A phenylalanine near the C terminus of large ribosomal subunit protein uL14, from Candidatus Nasuia deltocephalinicola, offers a binder an aromatic surface with isoleucines beside it. The site also takes in a glycine-proline loop and a strand whose backbone is available for pairing. The binder is a 68-residue miniprotein. All structures and outcomes here are model predictions, and experiments might show something different.

Target sequence: MIQCGTLLNVGDNSGAKLVSCIKILGCSKKRYGFIGDTIKISVKKSLYSNKIRKGEIFNAVIIRTLYRFKREDGTIINFNDNSVVLFNNKKDLLFTRIFGPVLKELKWNFIIGQKLHNFSYFII

Starting binder: SPPPDQWRVWLLRVGDGYEMRIYNPKGKLIVILDVTSYRIEDDRLYITPQQGNELIFRKEGKRLRLIQ

The two are predicted to dock like this:
């Protein structure tokens, strides 16, 4: 489960590679983040580009978690990593591509939205 | 040819069914789906999950794209 302090991979082409969760957004009593939730993150590793630097804080959408996902039709999908994609406080996406498999349910996410198929190569 | 997406999809027989496994470019397992059956027709891979609706992927070289 995703909670404050959890390390997550970055599944996009923003330039960040590893982040830590510093806050789970949405509800003040929310202790755990699930796929589709928005969290605040701090960058722990990034590429040597100037776009994203270690220590910067962004918002992120959780796209994969170690916790299994049960789909409305009963399909059970198990992920083996925790991953996010990044956006800024103005809700601008920091990426043009999402790497790896993502759930089709992210189409309904407010931040990613209907553009999911434009960003993602693997939708499951 | 474009480099393969380095993401690999395997269907491994497990008991009377299969596990569909998706690996990242470094060989780390990222996704597991329990599968009852699968079939390949032309450029499409049809996956019947153990529970839930059919998934349909299109083969594009070594890549798979969900189309349903």
């Amino acid at each position: 489960m995703i909670q404050c302090g959890t390390l997550l991979n970055v599944g996009d082409n923003s330039g960040a590679k590893l982040v830590s969760c510093i806050k789970i957004l949405g509800c003040s009593k929310k202790r755990y983040g699930f796929i589709g939730d928005t969290i605040k993150i701090s960058v722990k590793k990034s590429l040597y580009s100037n776009k994203i630097r270690k220590g910067e804080i962004f918002n992120a959408v959780i796209i994969r978690t170690l916790y299994r996902f049960k789909r409305e039709d009963g399909t059970i999908i198990n992920f083996n990593d925790n991953s996010v994609v990044l956006f800024n406080n103005k809700k601008d996406l920091l990426f043009t591509r999402i790497f790896g498999p993502v759930l089709k349910e992210l189409k309904w996410n407010f931040i990613i939205g209907q553009k999911l198929h434009n960003f993602s190569y693997f939708i499951i | 040819s474009p480099p393969p997406d380095q993401w690999r999809v395997w269907l491994l027989r497990v008991g009377d069914g299969y596990e569909m496994r998706i690996y990242n470019p470094k060989g780390k397992l990222i996704v597991i789906l329990d599968v009852t059956s699968y079939r390949i027709e032309d450029d499409r891979l049809y996956i019947t999950p153990q529970q839930g609706n059919e998934l349909i992927f299109r083969k594009e070289g070594k890549r798979l794209r969900l189309i349903q």

At the outset, the binder's third strand pairs with target Asn78 and Asn80, while its fifth and sixth strands meet the target's tail, Tyr121 to Ile124. Each trial makes one mutation in the incumbent, the best design so far.

Trial 1 makes V31L in the third strand, and predicted affinity increases greatly. Binder Val31 rests against target Phe79, Pro101 and Ile124; leucine keeps these partners and also reaches Ile77. Binder Trp7 and Val9 gain contacts with target Phe99 and Phe122, respectively. The longer side chain probably fills this hydrophobic patch better, and the variant becomes the incumbent.

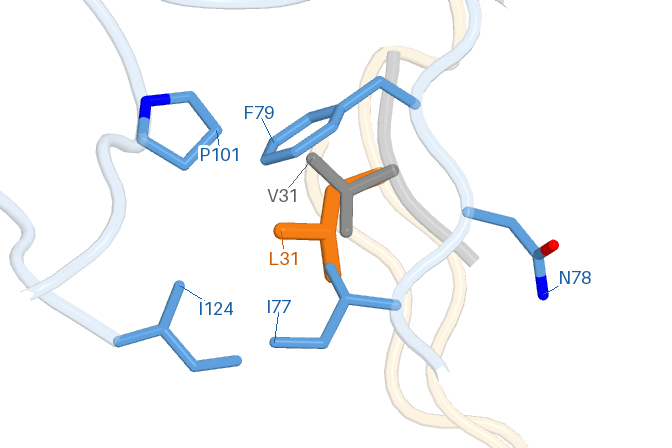
V31L, with the old side chain in gray, the new one in orange, and target Ile77, Asn78, Phe79, Pro101 and Ile124 in blue. In every panel, a dashed line is a polar contact in that particular model; the text goes by what most predictions agree on, which may be fewer bonds.

In trial 2, L64E in the sixth strand makes the modelled interaction much weaker than the incumbent's. Binder Leu64 lies against target Phe122 and forms backbone hydrogen bonds with Tyr121 and Ile123. The glutamate variant cannot be placed reliably, plausibly because burying a carboxylate against that ring is costly.

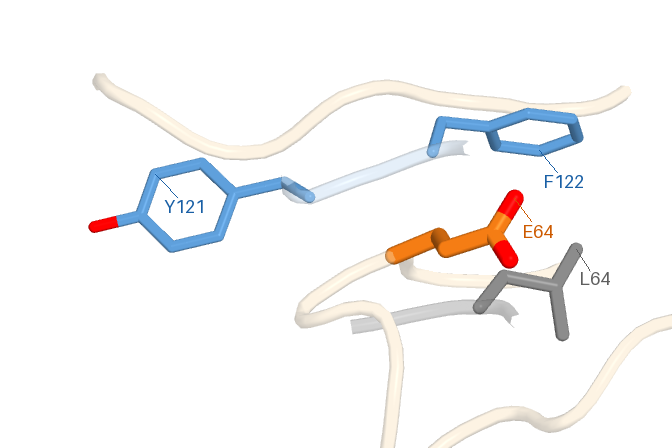
L64E laid onto the earlier design's pose, beside target Tyr121 and Phe122.

After Q68N, at the binder's C terminus in trial 3, the binder is predicted to hold the target more tightly. Glutamine has no steady partner, and asparagine only grazes target Lys104. Nearby, binder Arg65 gains a hydrogen bond to the backbone of target Ser120 and a contact with Ile123, while binder Arg63 loses its bond to the backbone of target His117. The benefit may therefore be indirect. Q68N is carried forward.

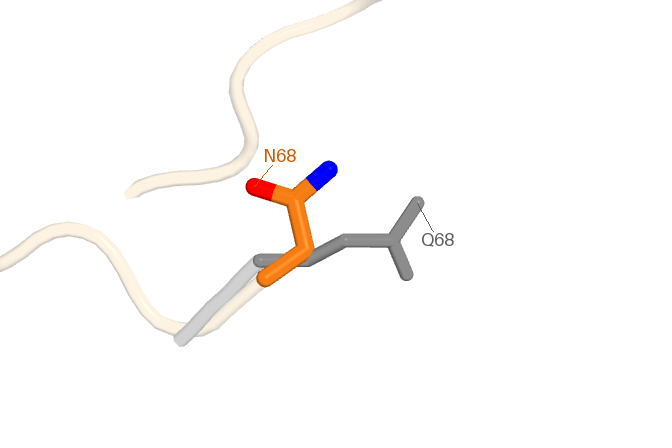
Q68N, with no target residue near enough to be drawn.

When trial 4 applies L31I, expected binding falls sharply. Binder Leu31 contacts target Ile77, Phe79, Pro101 and Ile124, whereas its isomer yields no dependable complex. Isoleucine, like the original valine, branches next to the backbone, which suggests that this patch prefers leucine's more distant branch point.

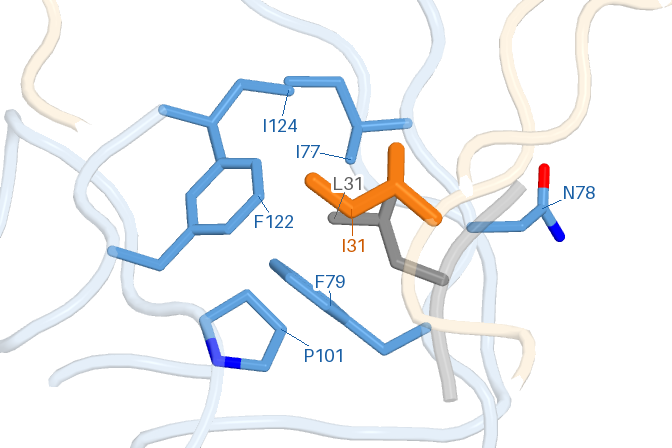
L31I among target Ile77, Phe79, Pro101, Phe122 and Ile124.

The L55F variant of trial 5 is predicted to bind less tightly than the incumbent. Binder Leu55, in the fifth strand, only brushes target Arg71, while phenylalanine reaches Thr75 and Ile124. However, binder Leu64 loses its backbone bonds to target Tyr121 and Ile123, so the ring seems to win its contacts at the expense of pairing with the tail.

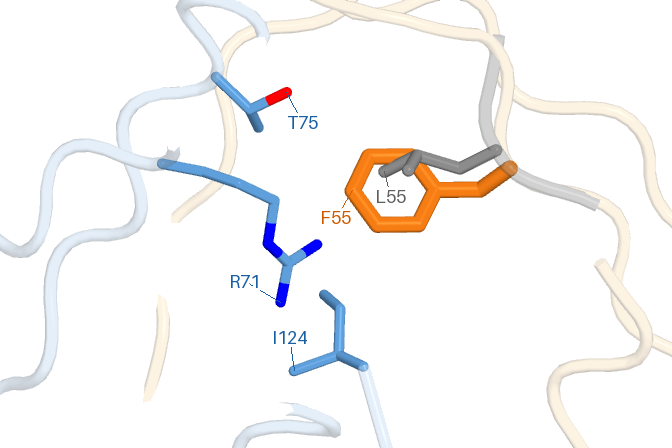
L55F with target Arg71, Thr75 and Ile124.

In trial 6, the third-strand mutation L33Y greatly decreases computed affinity. Binder Leu33 lightly touches target Thr75 to Ile77 and Ile124. Tyrosine presses on Ile77 and Ile124, but binder Leu31 loses target Ile77, and binder Trp7 loses target Phe122. The bulkier group may crowd a patch that is already well filled.

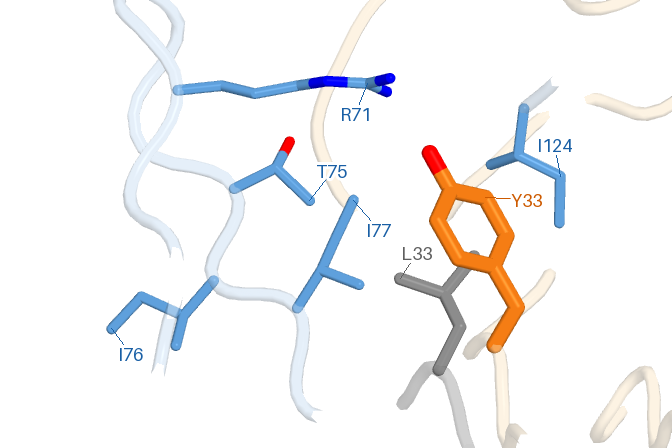
L33Y with target Arg71, Thr75, Ile76, Ile77 and Ile124.

Relative to the incumbent, N53S in trial 7 makes the predicted interaction neither stronger nor weaker. In this binder loop, both asparagine and serine lie against target Asp73 and hydrogen-bond to it through their own backbone, which probably explains why the amide is dispensable. The incumbent keeps Asn53.

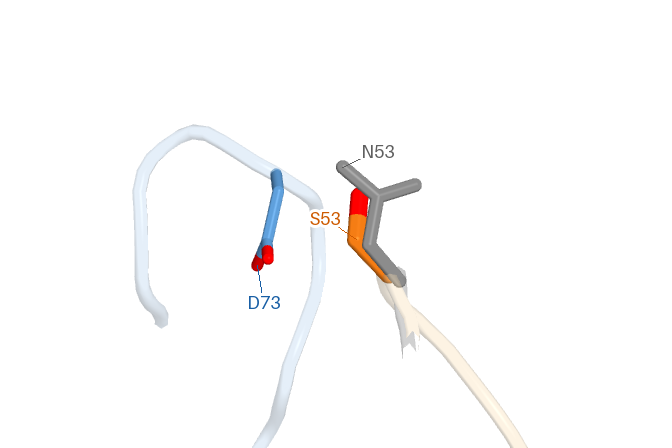
N53S beside target Asp73.

After L29P in trial 8, the modelled hold on the target is looser. This binder loop position keeps its backbone bond to target Asn80, but binder Leu31 loses target Ile77 and Ile124. Proline's constrained ring may alter how the adjoining third strand sits.

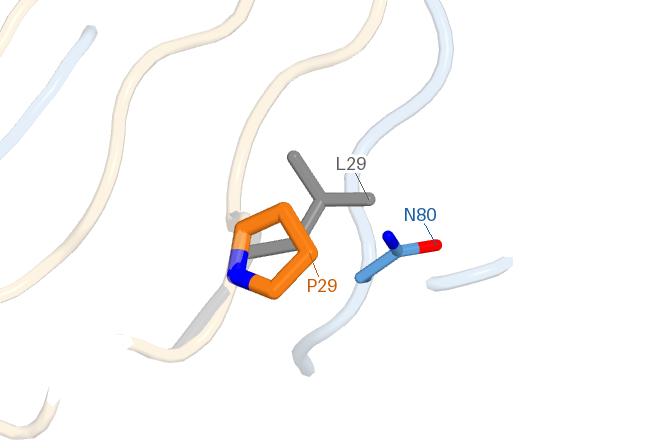
L29P beside target Asn80.

With L66F applied to the sixth strand in trial 9, predicted binding drops steeply. Binder Leu66 contacts target Lys104 and Ile124 and pairs with the backbone of Ile123. Phenylalanine touches Lys104 and Ile123 but gives up Ile124 and the backbone bond, and binder Leu64 also loses its bond to target Ile123. The ring appears too bulky to let the chains stay paired.

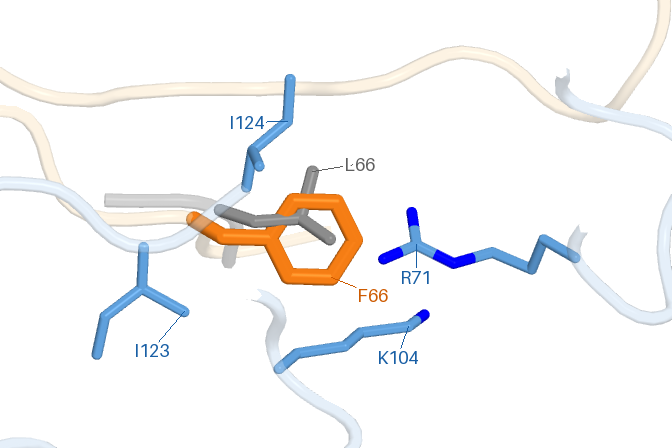
L66F with target Arg71, Lys104, Ile123 and Ile124.

Trial 10's Q51D variant is expected to bind far less tightly than the incumbent. Binder Gln51, in a loop, only skims target Gly74, Thr75 and Ile76, yet with aspartate the binder finds no convincing placement. Such light contacts do not explain so large a loss.

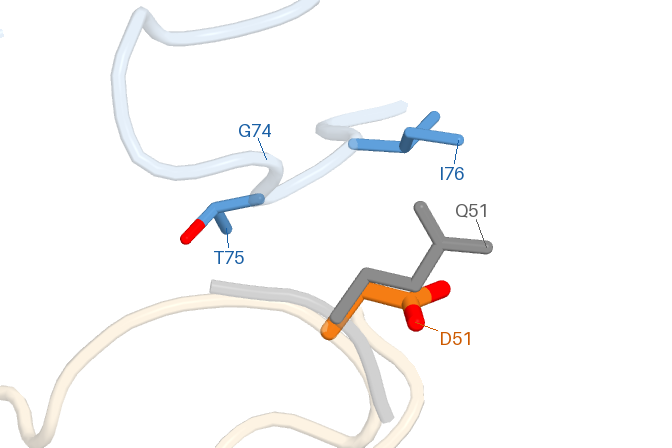
Q51D near target Gly74, Thr75 and Ile76.

The W7L mutation of trial 11, in the binder's N-terminal loop, greatly lowers predicted affinity. Binder Trp7 spans target Phe99, Gly100, Pro101 and Phe122. Leucine retains all but Phe99, though it presumably covers them less fully than the broad indole does. New contacts from binder Asp5 to target Phe99 and Tyr121 do not compensate.

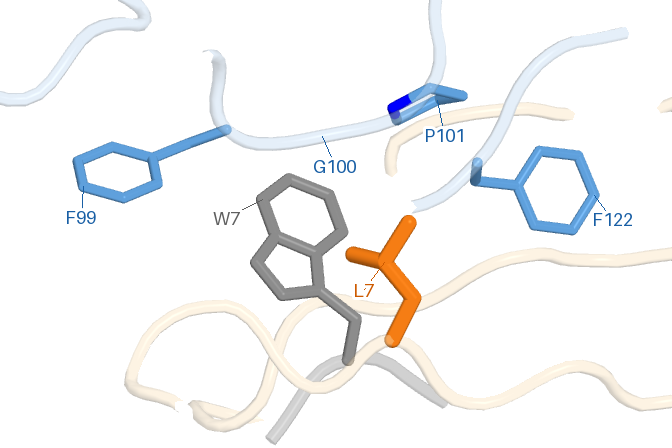
W7L against target Phe99, Gly100, Pro101 and Phe122.

In trial 12, W10R in the first strand makes the computed interaction stronger than the incumbent's. Neither residue has a lasting contact with the target, so the interface offers no explanation. Arginine may simply suit this part of the binder better than a large aromatic group. The mutation joins V31L+Q68N in the incumbent.

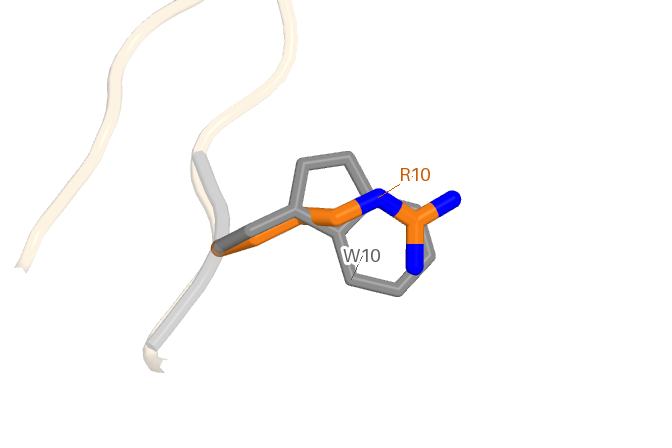
W10R, with no target residue close enough to appear.

After W7F in trial 13, the binder is predicted to hold on far more loosely. Where binder Trp7 bridges the target's Phe99 to Pro101 loop and Phe122, phenylalanine leaves the binding arrangement uncertain. Taken with W7L, this suggests that neither hydrophobicity nor aromaticity is enough without the size and shape of the indole.

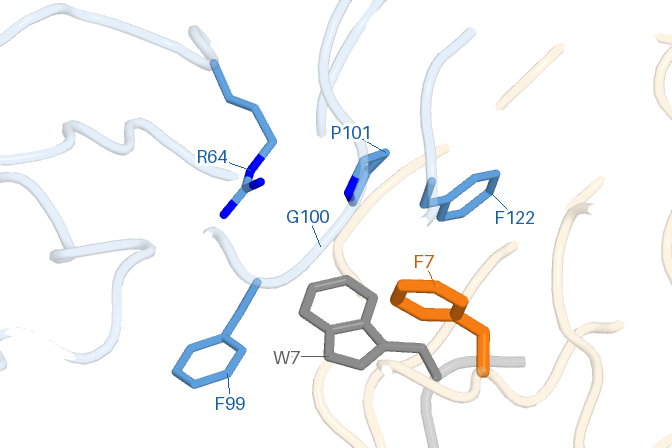
W7F with target Arg64, Phe99, Gly100, Pro101 and Phe122.

When trial 14 applies Q51M, modelled binding goes down. Methionine skims target Gly74 to Ile76 just as glutamine does, but binder Pro49 loses target Thr75. Since aspartate costs more, a long, neutral, polar side chain may suit this position best, although the contacts give little evidence why.

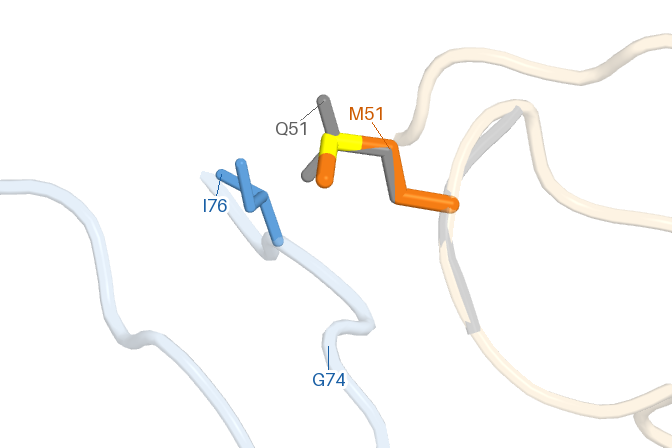
Q51M near target Gly74 and Ile76.

The N53D variant of trial 15 is computed to bind much less tightly than the incumbent. Binder Asn53's backbone bond and close fit to target Asp73 give way to an encounter between negative charges. Because neutral serine is tolerated and aspartate is nearly asparagine's size, repulsion is the likely cause.

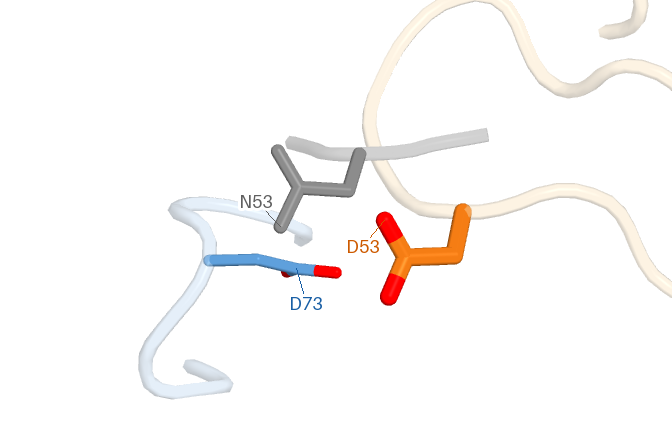
N53D beside target Asp73.

In trial 16, I30L in the third strand decreases predicted affinity. Binder Ile30 fits against target Arg64, Asp81 and Pro101 while pairing with the backbone of Asn80. Leucine preserves all of this except the Arg64 contact, which suggests that moving the branch point spoils the fit on that side.

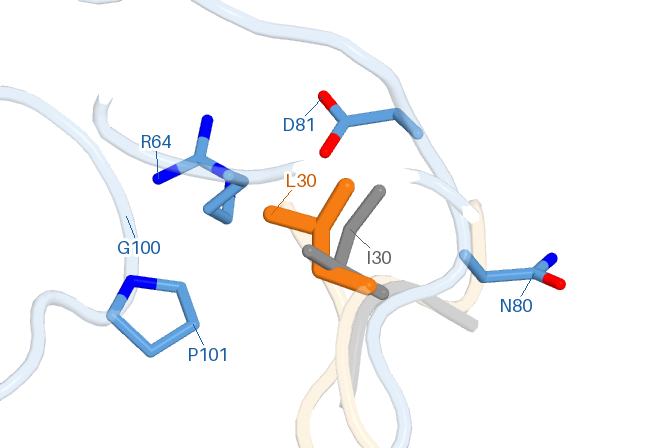
I30L with target Arg64, Asn80, Asp81, Gly100 and Pro101.

Relative to the incumbent, F57V in trial 17 makes the expected interaction far weaker. Binder Phe57 reaches from the fifth strand to target Ile124, and the valine variant has no well-defined position on the target. Valine is probably too short to cover that isoleucine, and the ring may also support the binder's own fold.

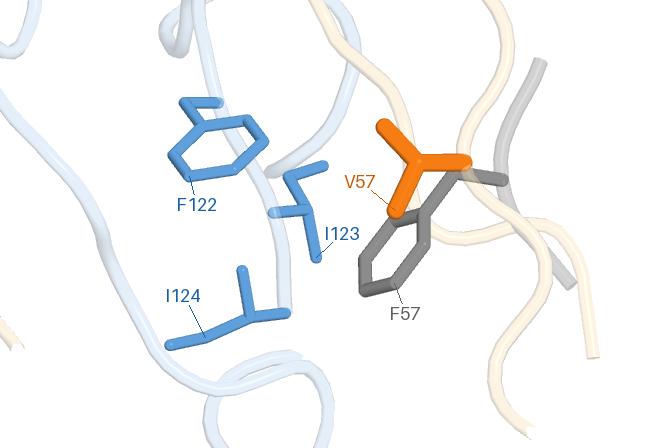
F57V with target Phe122, Ile123 and Ile124.

After I30V in trial 18, the predicted grip is much looser than the incumbent's. Valine keeps target Arg64, Pro101 and the pairing with Asn80 but loses Asp81, and binder Val9 loses target Phe122. Of the residues tried here, only isoleucine spans both Arg64 and Asp81, which may account for its advantage.

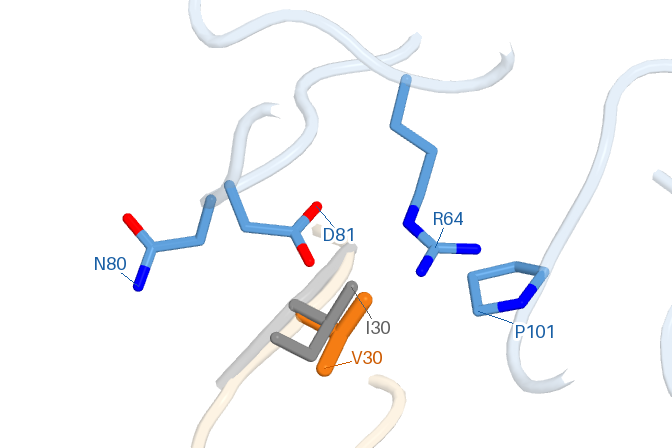
I30V with target Arg64, Asn80, Asp81 and Pro101.

The best design overall is V31L+Q68N+W10R, which has a confidently modelled interface and is predicted to bind far better than the start.

Final binder: SPPPDQWRVRLLRVGDGYEMRIYNPKGKLILILDVTSYRIEDDRLYITPQQGNELIFRKEGKRLRLIN

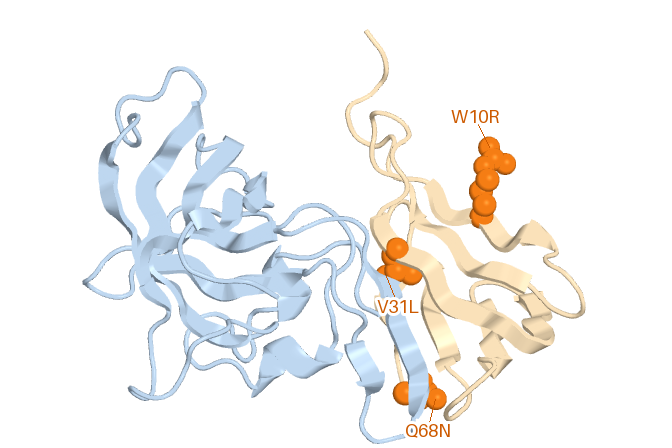
The whole final complex, with the target in pale blue, the binder in pale orange and the side chains from V31L+Q68N+W10R as orange spheres.

The predictions favor a binder that pairs its backbone with the target at Asn78 and Asn80 and again at Tyr121 and Ile123, with closely fitted hydrophobic side chains in between. On the binder, position 7 does best with tryptophan, bridging the target's glycine-proline loop and Phe122. Position 30 prefers isoleucine against target Arg64, Asp81 and Pro101, while position 31 prefers leucine against target Ile77, Phe79 and Pro101, so even isomers are not interchangeable. Binder Phe57, Leu64 and Leu66 hold the target's tail. Away from this core, the predictions favor glutamine at binder position 51, a small neutral polar residue at 53, and Arg10 and Asn68, the latter pair for reasons their own contacts leave unclear.

They disfavor acidic residues at binder positions 51, 53 and 64, smaller side chains at 7, 30 and 57, and proline at 29. They also disfavor aromatic rings in place of the leucines at 33, 55 and 66, where new contacts come with the loss of existing packing or backbone pairing.